Fitting a nanobody to a bacterial NTF2 family protein

A leucine on a surface loop, flanked by polar and acidic neighbours, marks the site on this target, a bacterial protein of the nuclear transport factor 2 family. Every structure here is predicted, and every verdict on binding is computed from those structures rather than measured.

Target sequence: MTKVAENAAIEVMENHIDALNNLDEERLIKTLHFPHYRLAGTRLTCWHTSERYLADFRERAGDRWASSRWNKLDVQRSSNEKVHLLVEVIRLDNYDKVITSFESLWVITQQEQKWAALFRSSFAES

Starting nanobody: QVQLQESGGGLVQAGGSLRLSCTASGRTDSLKDMGWFRQAPGKEREFVATVNLVLGRTDYADSVKGRFTISRDNAKNTVYLQMNSLKPEDTAVYYCAAADKPRSVRRGEDLYWGQGTQVTVSS

Folding the sequences together gives this model.
Amino acid sequence: MTKVAENAAIEVMENHIDALNNLDEERLIKTLHFPHYRLAGTRLTCWHTSERYLADFRERAGDRWASSRWNKLDVQRSSNEKVHLLVEVIRLDNYDKVITSFESLWVITQQEQKWAALFRSSFAES
Amino acid sequence: QVQLQESGGGLVQAGGSLRLSCTASGRTDSLKDMGWFRQAPGKEREFVATVNLVLGRTDYADSVKGRFTISRDNAKNTVYLQMNSLKPEDTAVYYCAAADKPRSVRRGEDLYWGQGTQVTVSS
Repeated sequence: MTKVAENAAIEVMENHIDALNNLDEERLIKTLHFPHYRLAGTRLTCWHTSERYLADFRERAGDRWASSRWNKLDVQRSSNEKVHLLVEVIRLDNYDKVITSFESLWVITQQEQKWAALFRSSFAES
Repeated sequence: QVQLQESGGGLVQAGGSLRLSCTASGRTDSLKDMGWFRQAPGKEREFVATVNLVLGRTDYADSVKGRFTISRDNAKNTVYLQMNSLKPEDTAVYYCAAADKPRSVRRGEDLYWGQGTQVTVSS
């Protein structure tokens, strides 16, 4: 039943943004499958482990980022075990001023009874 | 419960330097943000600097940018405020602050506080 899958995928995204905004690293990696893939422009990054993902996450010194929100979370296509979400992310600074926004396609899958994000294709510059 | 202990305050001549330290103890594994405020006599307490304990990002009040540097040593649960080119206007009690949520120090929200350390800059 694809409605159950769609609701699970949306929950993954809501948990993801909440963990991100609170810098809750344990909860953040629970929303991802590993290996996890990000395509930005034509550059593909693969994080084979959660430790690699968190190392890159921590090395974003100099970024003005304070929080993010999903401005759009639209189910584009779904099956019982895979959901494509078209999203718009807004990145905000410490004064709630928009730094940037961009669209991204997120692929949420159920693997071994766990719903999590496997892949994202982002229109962010990097 | 988190306890914050400042050290390094004192008397210094204008143009001089001082380094403040703040060490956190207790339930420190949840802390996400640490920083400094200061309060001069007869004035409101004002934000000075903060460092994000997860990402290492820093932020400063305009009045201290370029002169003060905040840094951290997560292994010691300690943050430092290096204060260079000190001016008499920097005279204040400096308070360490910490929070369980990111960005809370700059916003002044839900903070743990230290007891303060006096910095006096003479002409």

Residues are numbered sequentially along each chain, not by an antibody scheme. The leucine is the target's Leu23, and the nanobody surrounds it with Lys32 from CDR1, Val54 and Leu55 from CDR2, and Pro102 from CDR3. Each design is compared with the baseline, the best design so far, beginning with this starting nanobody.

The first design carries R106E in CDR3 and is predicted to bind far worse. The nanobody's Arg106 only grazes the target's Tyr95, yet with glutamate the model finds no convincing arrangement for the complex. So light a contact does not explain the loss, although the new negative charge may be unwelcome near the target's Asp96.

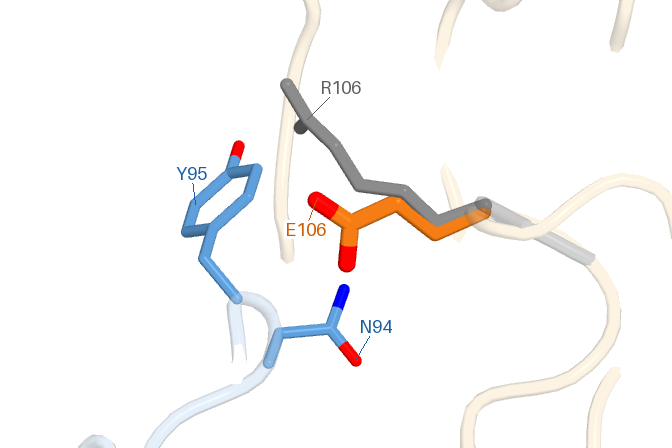
R106E is laid onto the earlier pose beside target Asn94 and Tyr95, with the old side chain gray, the new one orange and the target's residues blue. The close-ups each come from a single predicted structure, whose polar contacts are dashed; the text follows the consensus of the predictions, so the two can differ.

With K32R in CDR1, the nanobody is less likely to bind, by the model. Lys32 rests against the target's Leu23, whereas the arginine version cannot be placed reliably. The charge is unchanged, so the shape of the side chain probably matters.

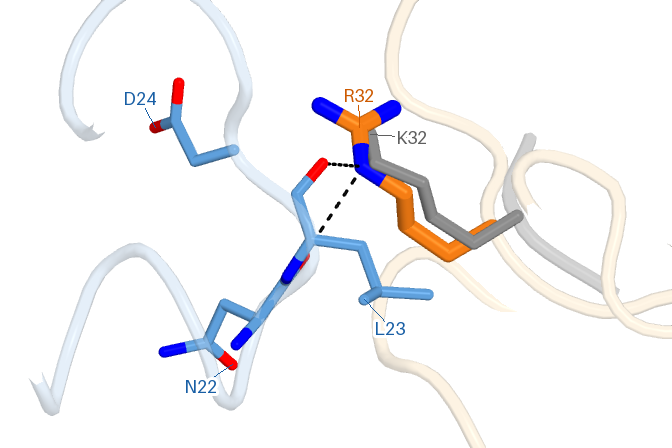
K32R is shown with target Asn22, Leu23 and Asp24.

R57K in CDR2 is predicted to bind better and becomes the baseline. Arg57 hydrogen bonds to the backbone of the target's Asp63 and Trp65 and lies against both residues. Lysine keeps the bonds without that packing, which suggests that a compact amine is enough to engage this loop.

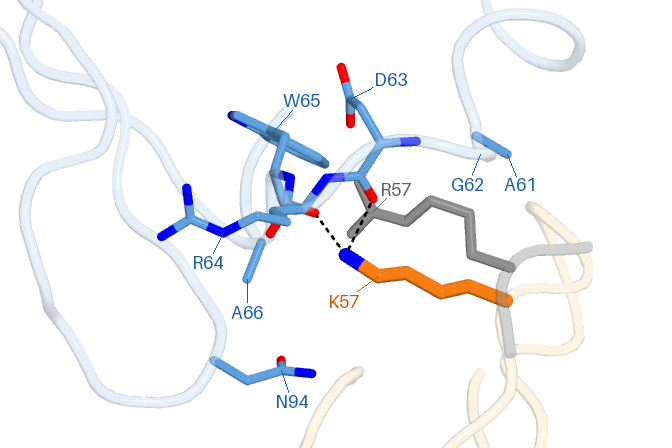
R57K is shown beside the target loop containing Asp63 and Trp65.

Pairing V54L with R106K makes predicted binding far worse. The nanobody's Val54 sits against target Leu23 and Glu25, and its Arg106 brushes Tyr95; after the replacements, the binding position is uncertain. Leucine may be too long for the space, but the two effects cannot be separated.

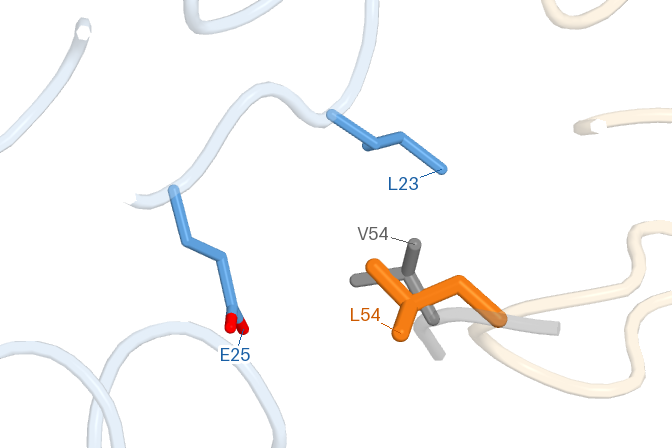
V54L is shown with target Leu23 and Glu25.

A design with K32Y and R107K is far less likely to bind, by the model. It puts a bulky ring where Lys32 meets the target's Leu23 and alters the CDR3 salt bridge from Arg107 to the target's Asp96. No dependable complex emerges, and either change could be responsible.

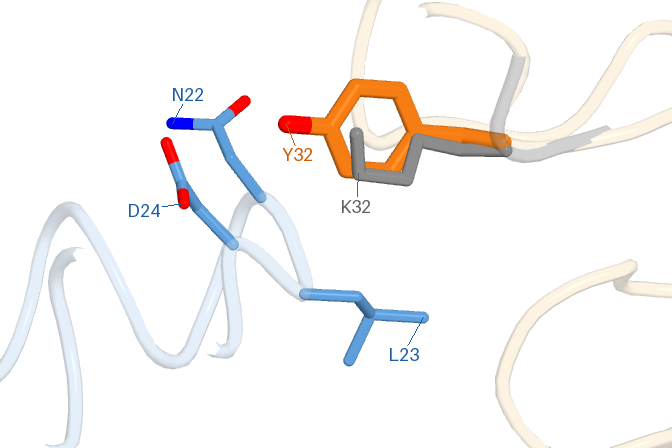
K32Y is laid onto the earlier pose near target Asn22, Leu23 and Asp24.

L55M with P102R is also predicted to bind far worse. In the baseline, Leu55 nestles among the target's Leu23, Phe57, Arg58, Ala61 and Trp65, while Pro102 lies against target Asn22 and Leu23. The model cannot settle the new design on the site. Trading a rigid proline for a long, charged residue may disturb CDR3, though methionine could contribute too.

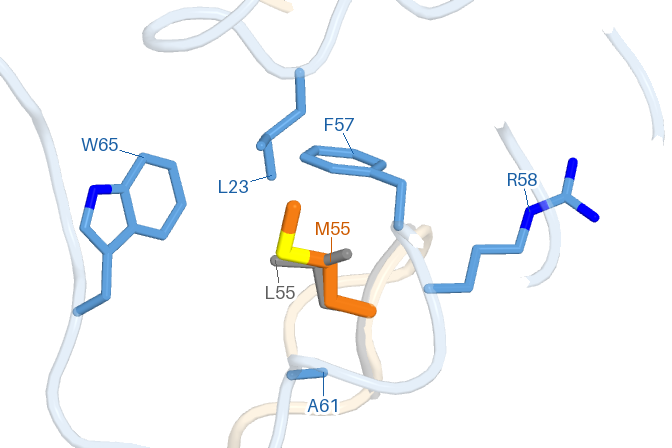
L55M is laid onto the earlier pose among target Leu23, Phe57, Arg58 and Trp65.

Combining K57R with R103T leaves the nanobody far less likely to bind, by the model. The first replacement undoes the earlier gain. The second removes a CDR3 arginine that hydrogen bonds to the backbone of target Asn21 and Ala66. Threonine is probably too short to make those bonds, but there is no trustworthy structure in which to check.

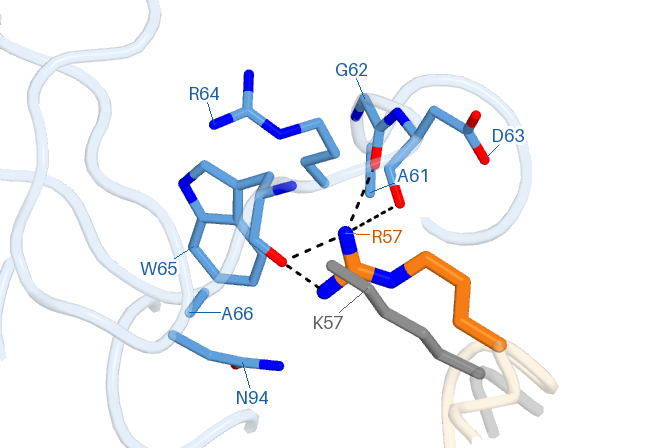
K57R is shown beside target Asp63, Arg64 and Trp65.

K32L and L55F together give far worse predicted binding. Both positions touch the target's Leu23 in the baseline, and the new design has no well-defined placement. Offering hydrophobic side chains to a hydrophobic residue is evidently not sufficient, though neither replacement can be blamed alone.

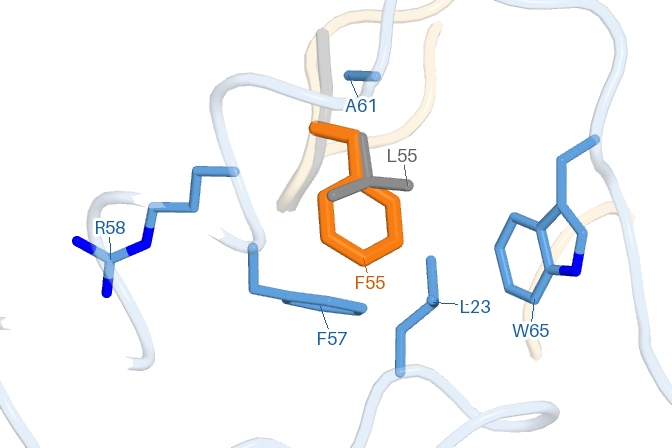
L55F is laid onto the earlier pose among target Leu23, Phe57, Arg58 and Trp65.

With L55Q, the nanobody is more likely to bind, by the model, and this replacement joins R57K in the baseline. Glutamine gives up most of leucine's packing, stays against the target's Arg58 and adds a hydrogen bond to the backbone of target Phe57. Its neighbours adjust as well: the nanobody's Asn52 now meets Leu23, and its Lys57 forms a salt bridge with target Asp63, while coming close to the like charge of target Arg60. The new polar bonds may seat CDR2 more precisely than nonpolar packing does.

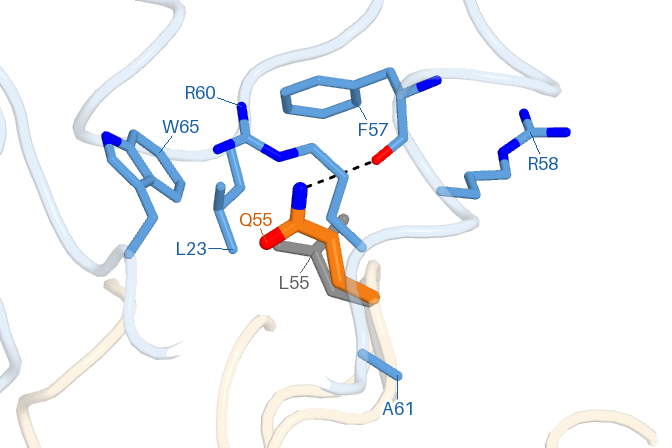
L55Q is shown with target Leu23, Phe57, Arg58 and Arg60.

Against this baseline, K32Q is predicted to bind far worse. The contact between Lys32 and the target's Leu23 gives way to a complex the model cannot define. Since arginine also falls short, the position seems to favor both lysine's slender chain and its charge, perhaps because the target's Asp24 is nearby.

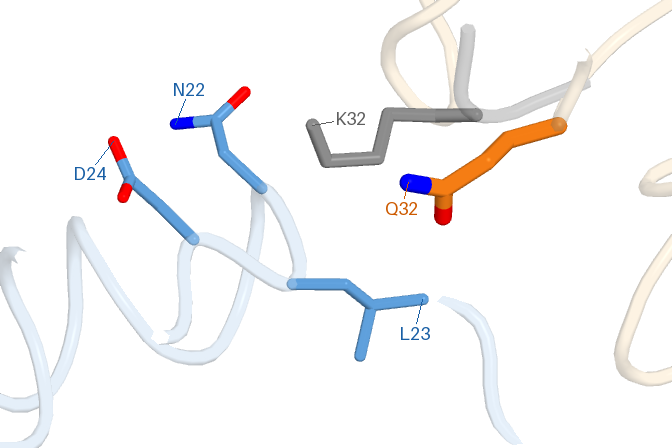
K32Q is shown with target Asn22, Leu23 and Asp24.

K57I makes binding less likely, by the model. The nanobody's Lys57 hydrogen bonds to the backbone of target Arg60 and Trp65, leans on Arg60 and Ala61, and pairs with Asp63. Isoleucine has no polar group on its side chain and merely skims Asp63 and Trp65. A new hydrogen bond from the nanobody's Arg106 to target Tyr95 apparently does not make up the difference.

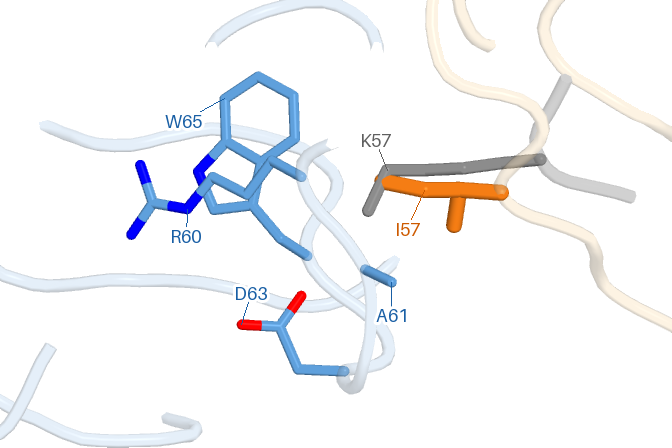
K57I is shown with target Arg60, Ala61, Asp63 and Trp65.

A design bearing K32Y and K101S is predicted to bind far worse, and its position on the target is unresolved. In the baseline, Lys101 of CDR3 hardly reaches the target's Asn22, while Lys32 lies against Leu23. The result fits the sensitivity of position 32, although serine's share is unknown.

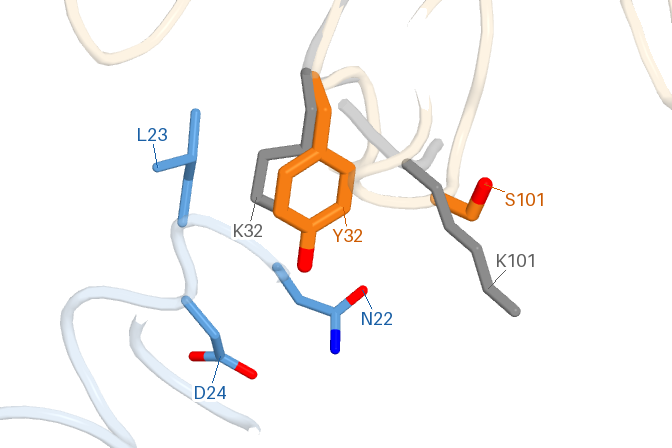
The K32Y, K101S design is laid onto the earlier pose near target Asn22, Leu23 and Asp24.

V54K with R107K is far less likely to bind, by the model. Val54 now contacts the target's Leu23, Glu25 and Phe57, and Arg107 still pairs with target Asp96. The replacements yield no reliable complex. A charged residue may fit poorly between Leu23 and Phe57 even with Glu25 close by, but the altered salt bridge could matter as well.

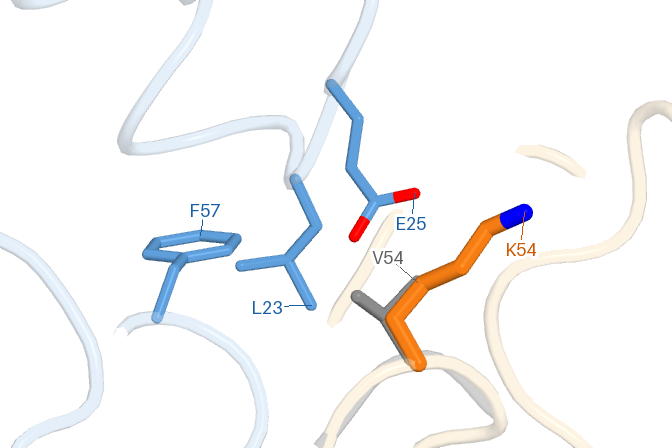
V54K is laid onto the earlier pose beside target Leu23, Glu25 and Phe57.

Predicted binding is far worse with K57D. An acid replaces the lysine that pairs with the target's Asp63, and the model no longer places the nanobody with confidence. Aspartate probably repels Asp63, and its side chain cannot donate hydrogen bonds to the loop's backbone.

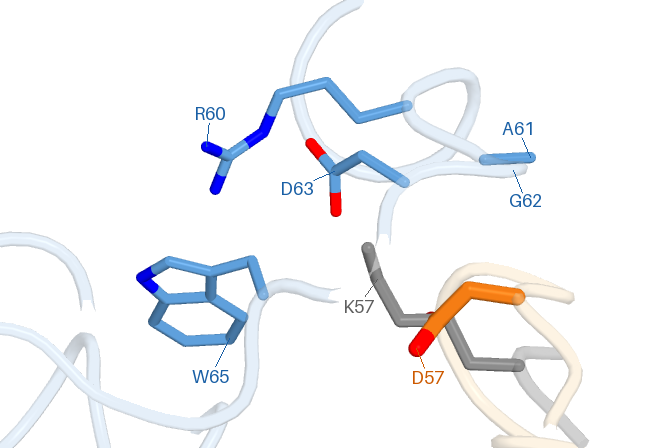
K57D is shown with target Arg60, Asp63 and Trp65.

D59V in CDR2 and R106L in CDR3 give a design predicted to bind better, and both enter the baseline. Beforehand, Asp59 hydrogen bonds to the target's Tyr95, and Arg106 rests on the same residue. Val59 loses the bond and only grazes target Asn94 and Tyr95, while Leu106 lies against both. A less charged surface may suit the tyrosine ring, but the gain belongs to the pair.

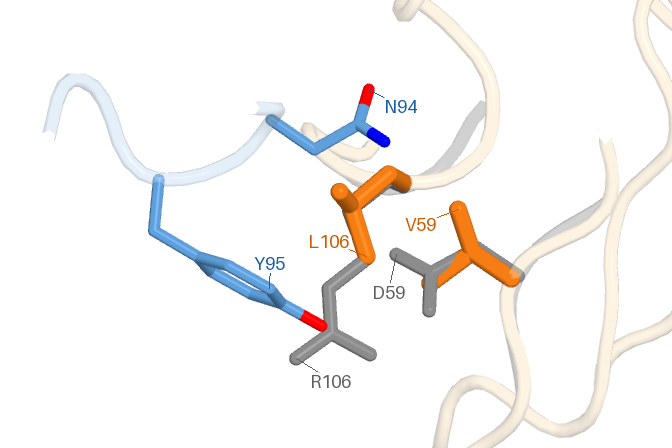
R106L and D59V are shown with target Asn94 and Tyr95.

Adding V59Q and R107D makes the nanobody far less likely to bind, by the model. Both positions make only faint contacts in the baseline, Val59 with target Asn94 and Tyr95, and Arg107 with target Asp96. Repulsion between the new aspartate and Asp96 is plausible, but the design gives no credible structure and the replacements are not tested apart.

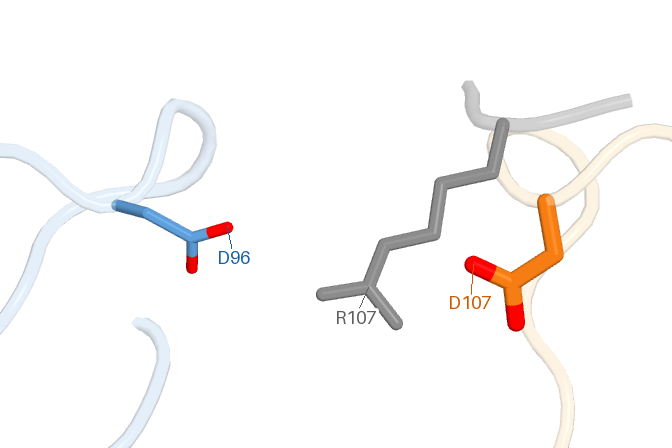
R107D is laid onto the earlier pose beside target Asp96.

The best design overall carries L55Q, R57K, D59V and R106L. It is predicted to bind far better than the starting nanobody, and its interface is modelled with confidence.

Final nanobody: QVQLQESGGGLVQAGGSLRLSCTASGRTDSLKDMGWFRQAPGKEREFVATVNLVQGKTVYADSVKGRFTISRDNAKNTVYLQMNSLKPEDTAVYYCAAADKPRSVLRGEDLYWGQGTQVTVSS

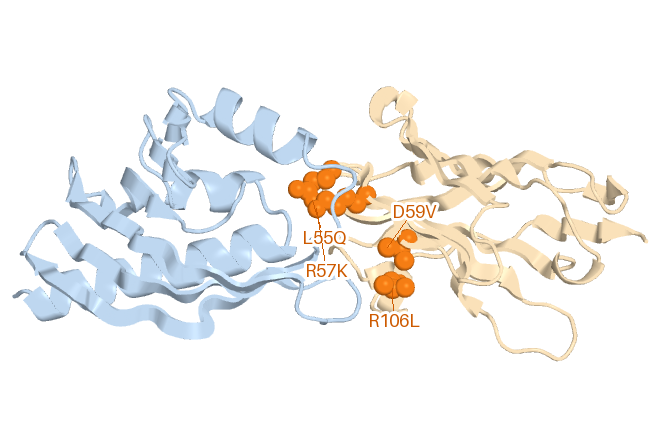
The final complex is shown with the target pale blue, the nanobody pale orange and the side chains that differ from the start as orange spheres.

The predictions favor a binder that encloses the target's Leu23 with Lys32, Asn52, Val54 and Pro102, then anchors itself to nearby target backbone with long hydrogen bond donors. The nanobody's Gln55 reaches target Phe57, its Arg103 reaches Asn21 and Ala66, and its Lys57 reaches Trp65 while pairing with Asp63. Beside the target's Tyr95, they favor the nonpolar pair Val59 and Leu106.

They disfavor every substitute tried for the nanobody's Lys32, isoleucine or arginine in place of its Lys57, and acidic residues at its positions 57 and 106. Larger side chains at position 54 and changes to Pro102, Arg103 or Arg107 also look best avoided, although that evidence comes only from paired replacements.